The target is a translation elongation factor EF1B beta/delta subunit guanine nucleotide exchange domain-containing protein from the TACK group.

Target sequence: MDMAKMGLIYKINPREPGKETIDSIIYKIKEIAEELGGEFLDYKIEPIAFGLYSVTILVSVDESDEVFPSKFESNISNLGEVSSIENVGMTRL

Starting nanobody, numbered sequentially: EVQLVESGGGLVQTGDSLRLSCAASGSDDGLLIMAWFRQAPGKQRELVARVILYSFKNYADFAKVRFTISRDTAKQTVYLQMSSLRPEDTAVYYCAVWESNKYYWGQGTQVTVSS

This is the structural model for those sequences.
């Protein structure tokens, strides 16, 4: 049995409409997840209103890494293109 | 309120295949996790397989080779294709959706595999 992984599910809302903004955010999220020792697993893009889209992501991290969630959330919220990030779920993988 | 309707269970013989279906309705939001669990008599309910978000899938060890989970997002339906069934697969199979840090369950569908 390998080390346990936690799946963290986040909903991320951009500041600006457009697919290009979403693509830029997803690219940066992948880089940040890897830099912090996590793994980007999947995402889903949904329209919300007025040409805006939201993205929901799944990232994994060692269950023992207690600091990843706060560091990840801080780094993503500081992106100029991001209006908000919300943890919407957490499940052992 | 989310409502789950399972179908596809039945009595089959060792080596047979079955496909279980579960349609979810009554939710305005996209469902984050859709899953199949099972419970044999006298045993705890256990995960069989789940789909997280769009395409990330988890399987229990016993299911990795013989079972396939898939989801039709347009119909909010999840399927479990079971092949090479064995008597130990006999159980009530439950569809589940995860919401607010817990699973919500369907009524279950009986799968019975005879030798």
């Amino acid at each position: 049995m390998d080390m346990a992984k936690m799946g963290l599910i986040y909903k991320i809302n951009p500041r600006e409409p457009g697919k290009e903004t979403i693509d830029s955010i997803i690219y940066k999220i992948k880089e940040i997840a890897e830099e912090l020792g996590g793994e980007f697993l999947d995402y889903k893009i949904e329209p919300i209103a007025f040409g805006l889209y939201s993205v929901t992501i799944l990232v994994s991290v060692d269950e023992s890494d207690e600091v990843f969630p706060s560091k990840f959330e801080s780094n993503i919220s500081n992106l100029g293109e991001v209006s908000s990030i919300e943890n919407v779920g957490m499940t052992r993988l | 309120e989310v409502q789950l309707v399972e179908s596809g269970g039945g009595l089959v013989q060792t080596g047979d295949s079955l496909r279980l279906s579960c349609a979810a309705s009554g939710s305005d939001d996209g469902l984050l996790i859709m899953a199949w669990f099972r419970q044999a008599p006298g045993k705890q309910r256990e995960l069989v397989a789940r789909v997280i978000l769009y395409s990330f899938k988890n399987y229990a060890d016993f299911a990795k080779v013989r079972f396939t989970i898939s989801r039709d997002t347009a119909k909010q339906t999840v399927y479990l294709q079971m092949s090479s069934l064995r008597p130990e697969d006999t159980a009530v199979y439950y569809c589940a959706v995860w919401e607010s840090n817990k699973y919500y369950w369907g009524q279950g569908t009986q799968v019975t595999v005879s030798s």

All structures and binding effects described here come from prediction, not laboratory measurement.

The first trial models F56W and N58I in the binder's CDR2, and they appear to impair binding severely. F56 rests against target L41, L58 and L93 and hydrogen-bonds through its backbone to target D42, while N58 only grazes L93. The variant has no reliable pose. Tryptophan may be too bulky here, but the mutations cannot be separated.

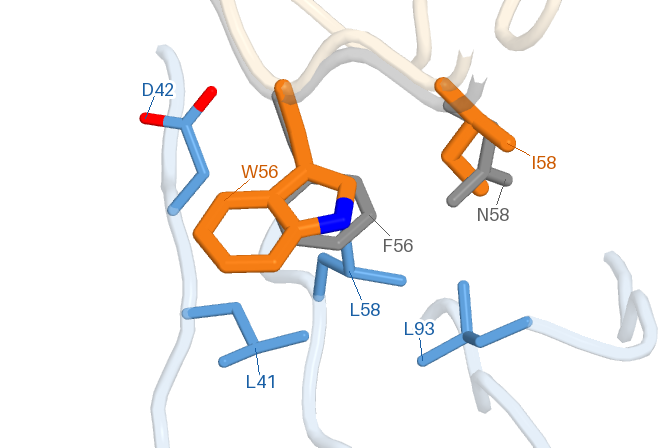
F56W and N58I near target L41, D42, L58 and L93, with old side chains gray, new ones orange and target residues blue. Each close-up shows one of several predicted models, with close polar atoms joined by dashes; the description keeps to bonds found in a majority of the models.

The predicted effect of L32I with R50F, judged against the template (the best design so far), is a large reduction in binding. L32 in CDR1 touches target I9 and V88, and R50 in CDR2 hydrogen-bonds to target T91 and the R92 backbone. Phenylalanine cannot make those bonds, which may be why no dependable pose emerges.

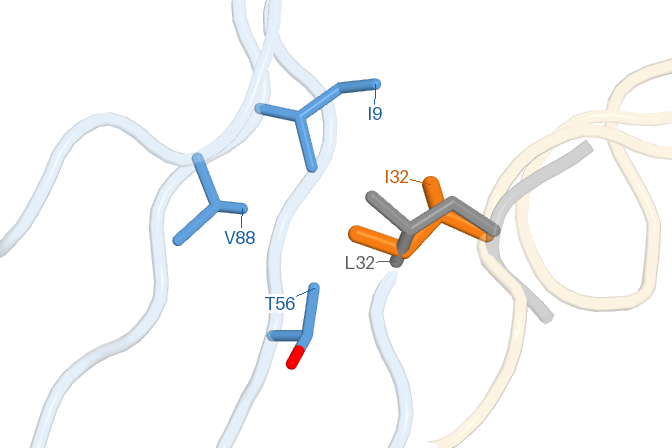
L32I with target I9, T56 and V88.

The R50S, L53D, S55P variant's predicted affinity sinks far below the template's, and its placement is uncertain. Serine is probably too short to replace R50, and aspartate puts a charge where L53 lies against target T56, I57 and L58. Proline lacks the hydroxyl and backbone NH that serine can offer target D42. Any of these could be responsible.

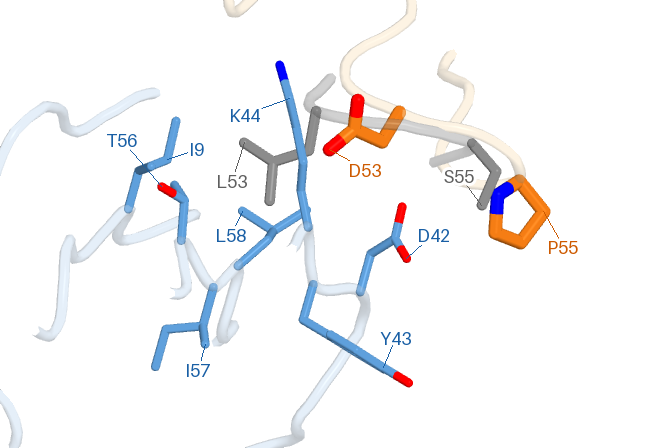
L53D and S55P, laid onto the earlier pose, near target D42 and T56 to L58.

With F56V and S100R, modeled binding is enhanced, and this variant becomes the template. The smaller valine keeps target L41 and L58 but gives up L93 and the backbone bond to D42. R100 in CDR3 makes no lasting contact. The gain may arise indirectly in CDR1, where G30 and L31 form new backbone hydrogen bonds to target E46 and K44, respectively.

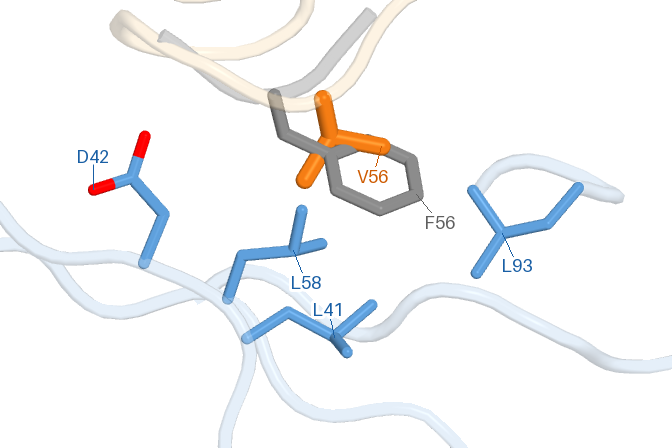
F56V with target L41, D42, L58 and L93.

The computed affinity conferred by R50K and V56K trails far behind the template's. K50 keeps the bond to target T91 but loses the R92 backbone, and binder L53 slips off target Y43. K56 reaches target L93 as well as L41 and L58, but placing a charge among these leucines is probably costly.

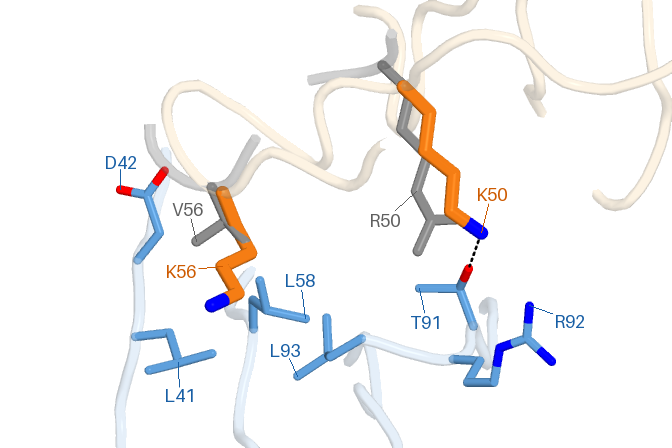
V56K and R50K with target L41, L58, T91, R92 and L93.

Modeled next are L31W and S55D, which appear to weaken binding greatly and leave no credible pose. In the template, the L31 backbone bonds to target K44, and S55 bonds to target D42. An aspartate facing D42 would probably be repelled, though the bulky tryptophan may also contribute.

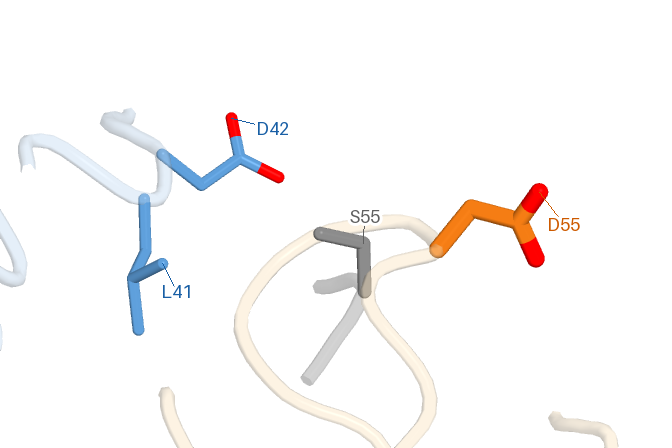
S55D with target L41 and D42.

The effect of G30S with L53M is a steep drop in predicted binding. S30 loses glycine's backbone bond to target E46 and merely brushes K44 and E46. M53 covers the same target residues as leucine, D42 to K44 and T56 to L58. The contacts alone do not explain so large a loss.

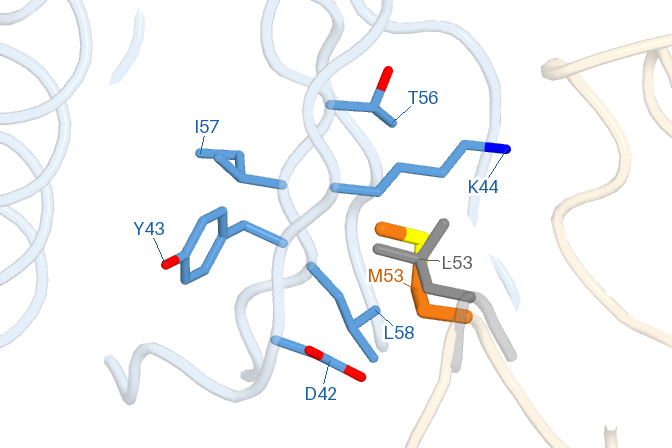
L53M with target D42 to K44 and T56 to L58.

The D29I, Y54H variant's predicted affinity falls below the template's. Binder residue 29 hardly meets target E46 in either form, and H54 preserves tyrosine's backbone bond to target D42 and its packing against K44. The likely cost lies nearby, as binder G30 and L31 lose their backbone bonds to the target.

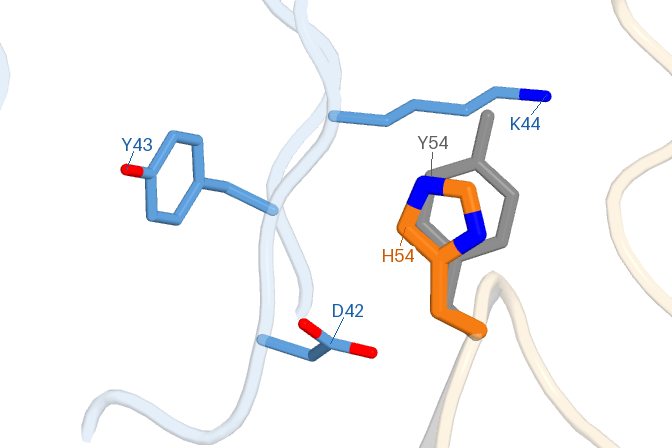
Y54H with target D42, Y43 and K44.

With L31F and Y54M, predicted binding is strengthened, and both are carried forward. M54 retains the contacts with target D42 and K44, so these need no aromatic ring. Binder residues 30 and 31 lose their backbone bonds, but D29 gains a salt bridge to target K11, despite nearing the like-charged E46. Binder V56 now touches target D42, and a repulsion between binder R71 and target K44 disappears. These shifts may together account for the gain.

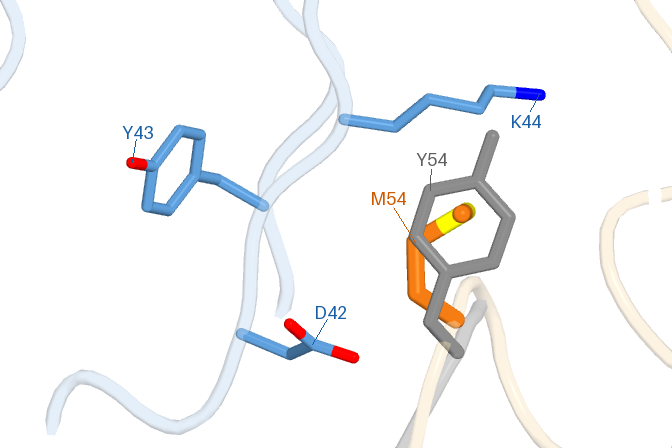
Y54M with target D42, Y43 and K44.

The affinity expected from L32V and N101Q is lower than the template's. The shorter V32 still meets target I9 but no longer V88, suggesting that leucine's reach matters. Q101, like the asparagine it replaces, only skims the target around V88 and G89. Binder V56 also loses target D42.

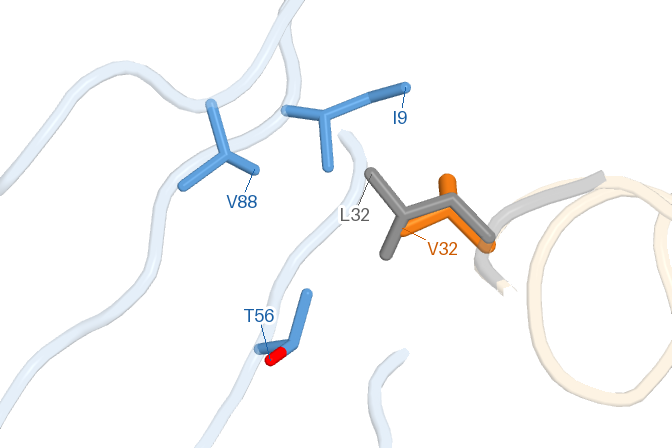
L32V with target I9, T56 and V88.

W98Y and N101R are modeled together in CDR3 and appear to enhance binding, giving a new template. Y98 keeps tryptophan's contact with target G89 and trades I9 for a hydrogen bond to the M90 backbone. The longer R101 lies along target N87 and bonds to both its side chain and backbone. Both mutations plausibly help anchor the loop to this strand.

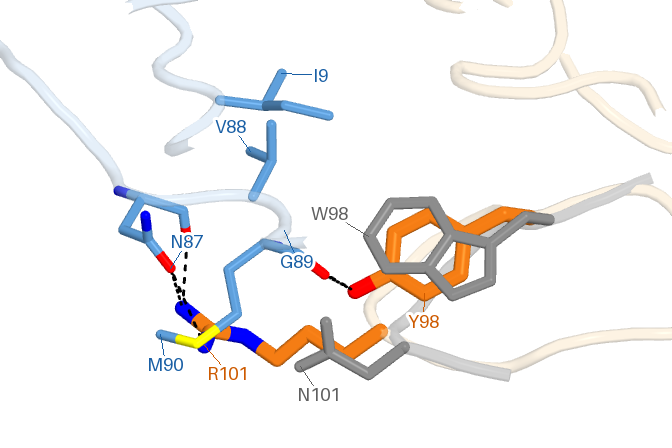
W98Y and N101R with target I9 and N87 to M90.

The computed effect of L53N with Y103H is a sharp reduction in binding, with no trustworthy pose. Y103 has only a glancing contact with target T91, whereas L53 nestles against target D42 and T56 to L58. A polar amide in that largely nonpolar spot is the likelier culprit.

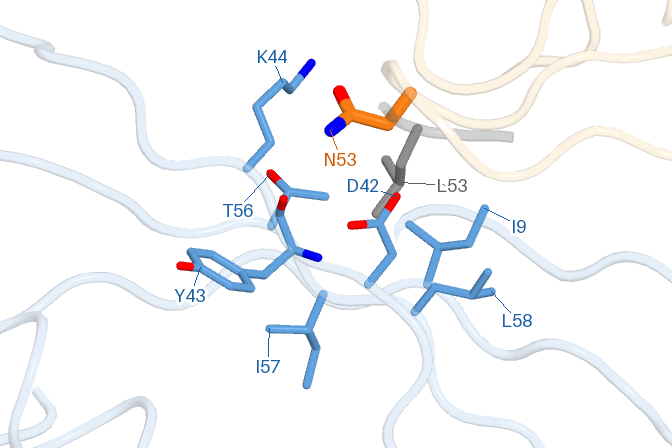
L53N, laid onto the earlier pose, near target D42 and T56 to L58.

The G30E, L53Y variant's modeled affinity drops far below the template's. E30 forms a salt bridge with target K44 but sits near the negative E46, and binder D29 loses its links to target K11 and K44. Y53 touches target K44 and T56 but abandons D42, I57 and L58, suggesting that the ring fits poorly in leucine's place.

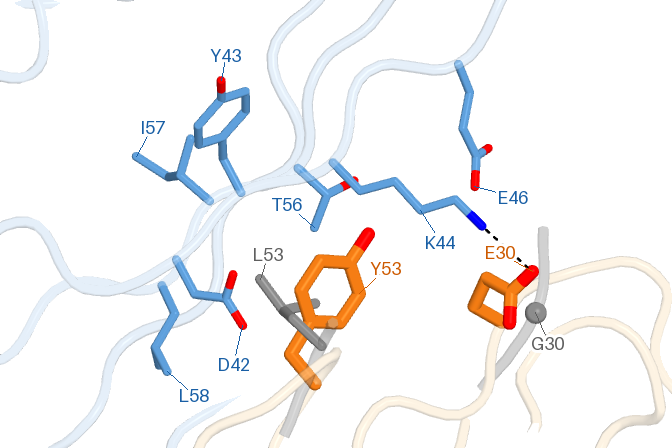
L53Y and G30E with target K44, E46 and T56 to L58.

With R50V and V56I, modeled binding is greatly diminished, and the binder cannot be placed with confidence. Valine cannot reproduce R50's hydrogen bonds to target T91 and R92. That seems more disruptive than adding one carbon beside target D42 and L58, although neither mutation is tested alone.

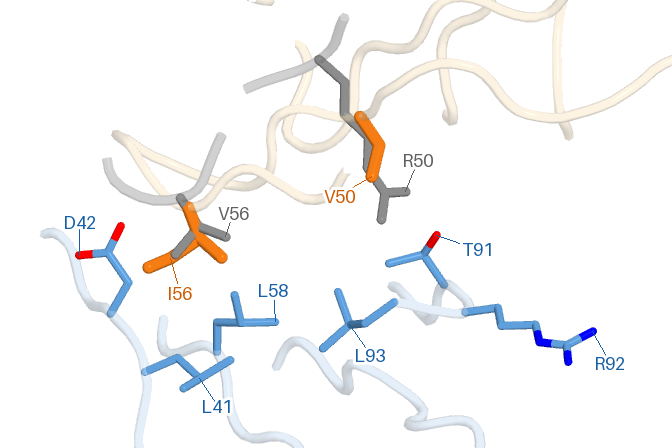
V56I and R50V with target D42, L58, T91 and R92.

The predicted affinity with I33P and R101V lags far behind the template's. V101 loses arginine's hold on target N87. P33 touches target T91 as isoleucine does, but F31 displaces L32 from target I9 and V88, hinting that proline distorts CDR1.

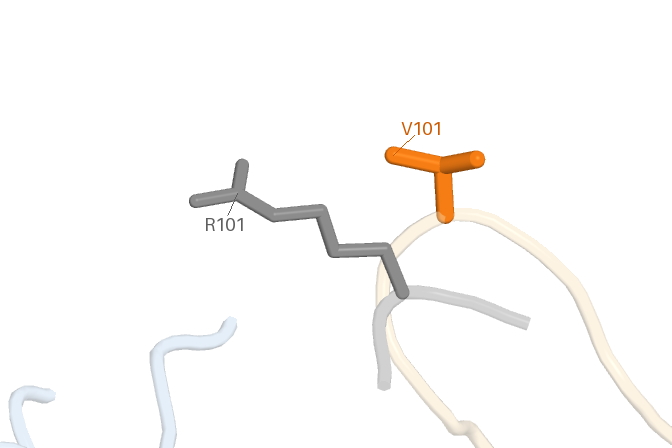
R101V, with the old binder laid onto the new pose and no target residue close enough to draw.

This trial models G30S, R50K and R101F, which appear to improve binding and are kept. S30 hydrogen-bonds to target K44 and E46, while binder D29 gives up its bond to K44. K50 preserves both the target T91 and R92 bonds. F101 exchanges hydrogen bonds for broad packing along target N87 to M90, and binder R100 gains a salt bridge to target E86. G30S and R50K each appeared in a poor variant earlier, so either their partners caused those losses or their value depends on the surrounding sequence.

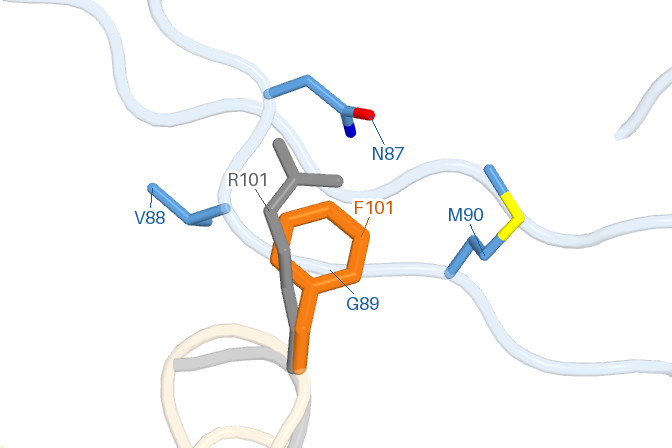
R101F with target N87, V88, G89 and M90.

The effect of K50L with V56M is a reduction in predicted binding. L50 has no stable contact, forfeiting the bonds to target T91 and R92, which is the likelier cause. M56 keeps target L41 and L58 but loses D42.

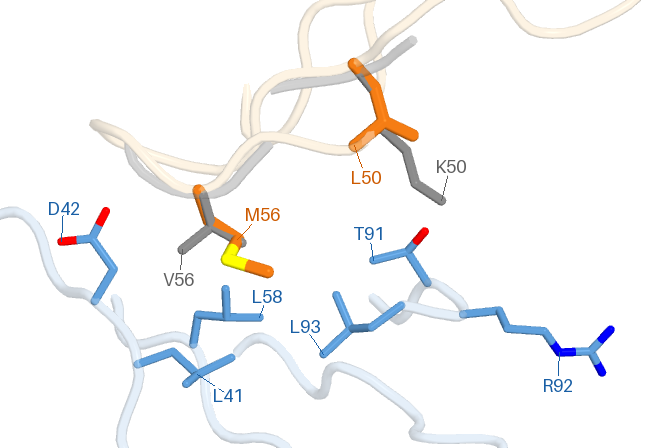
V56M and K50L with target L41, D42, L58, T91 and R92.

The best design carries G30S, L31F, R50K, Y54M, F56V, W98Y, S100R and N101F. It has a confidently modeled interface and is predicted to bind far better than the starting nanobody.

Final sequence: EVQLVESGGGLVQTGDSLRLSCAASGSDDSFLIMAWFRQAPGKQRELVAKVILMSVKNYADFAKVRFTISRDTAKQTVYLQMSSLRPEDTAVYYCAVYERFKYYWGQGTQVTVSS

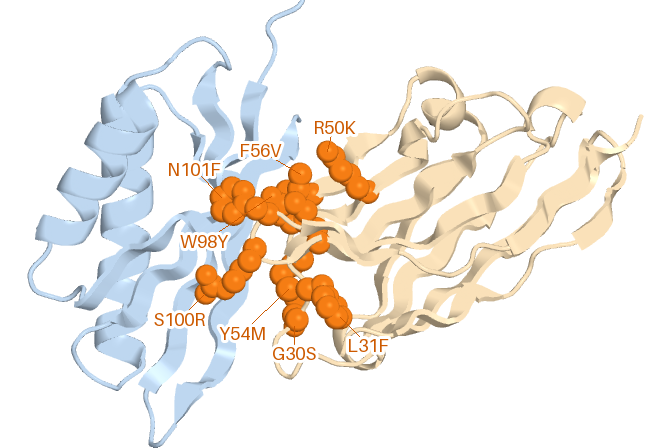
The final complex, with the target pale blue, the binder pale orange and side chains that differ from the start shown as orange spheres.

Against the target's strands, the predictions favor a hydrophobic center bordered by hydrogen bonds. In CDR2, they favor leucine at 53 against target T56 to L58 and a compact valine at 56 against target L41 and L58. Target D42 is held by the backbone of residue 54 and by serine at 55. Position 50 suits a long hydrogen-bond donor, lysine or arginine, that reaches target T91 and R92.

In CDR1, the models favor leucine at 32 to span target I9 and V88, and, in the final context, serine at 30 for target K44 and E46. In CDR3, they favor tyrosine at 98 for the target M90 backbone, arginine at 100 near target E86, and a large side chain, phenylalanine or arginine, at 101 by target N87.

They disfavor replacing L53, putting short or nonpolar residues at 50, shortening L32, adding bulk or charge at 56, placing acids beside target D42 or E46, and introducing proline at 33 or 55. Because every trial combines mutations, each of these preferences remains an inference.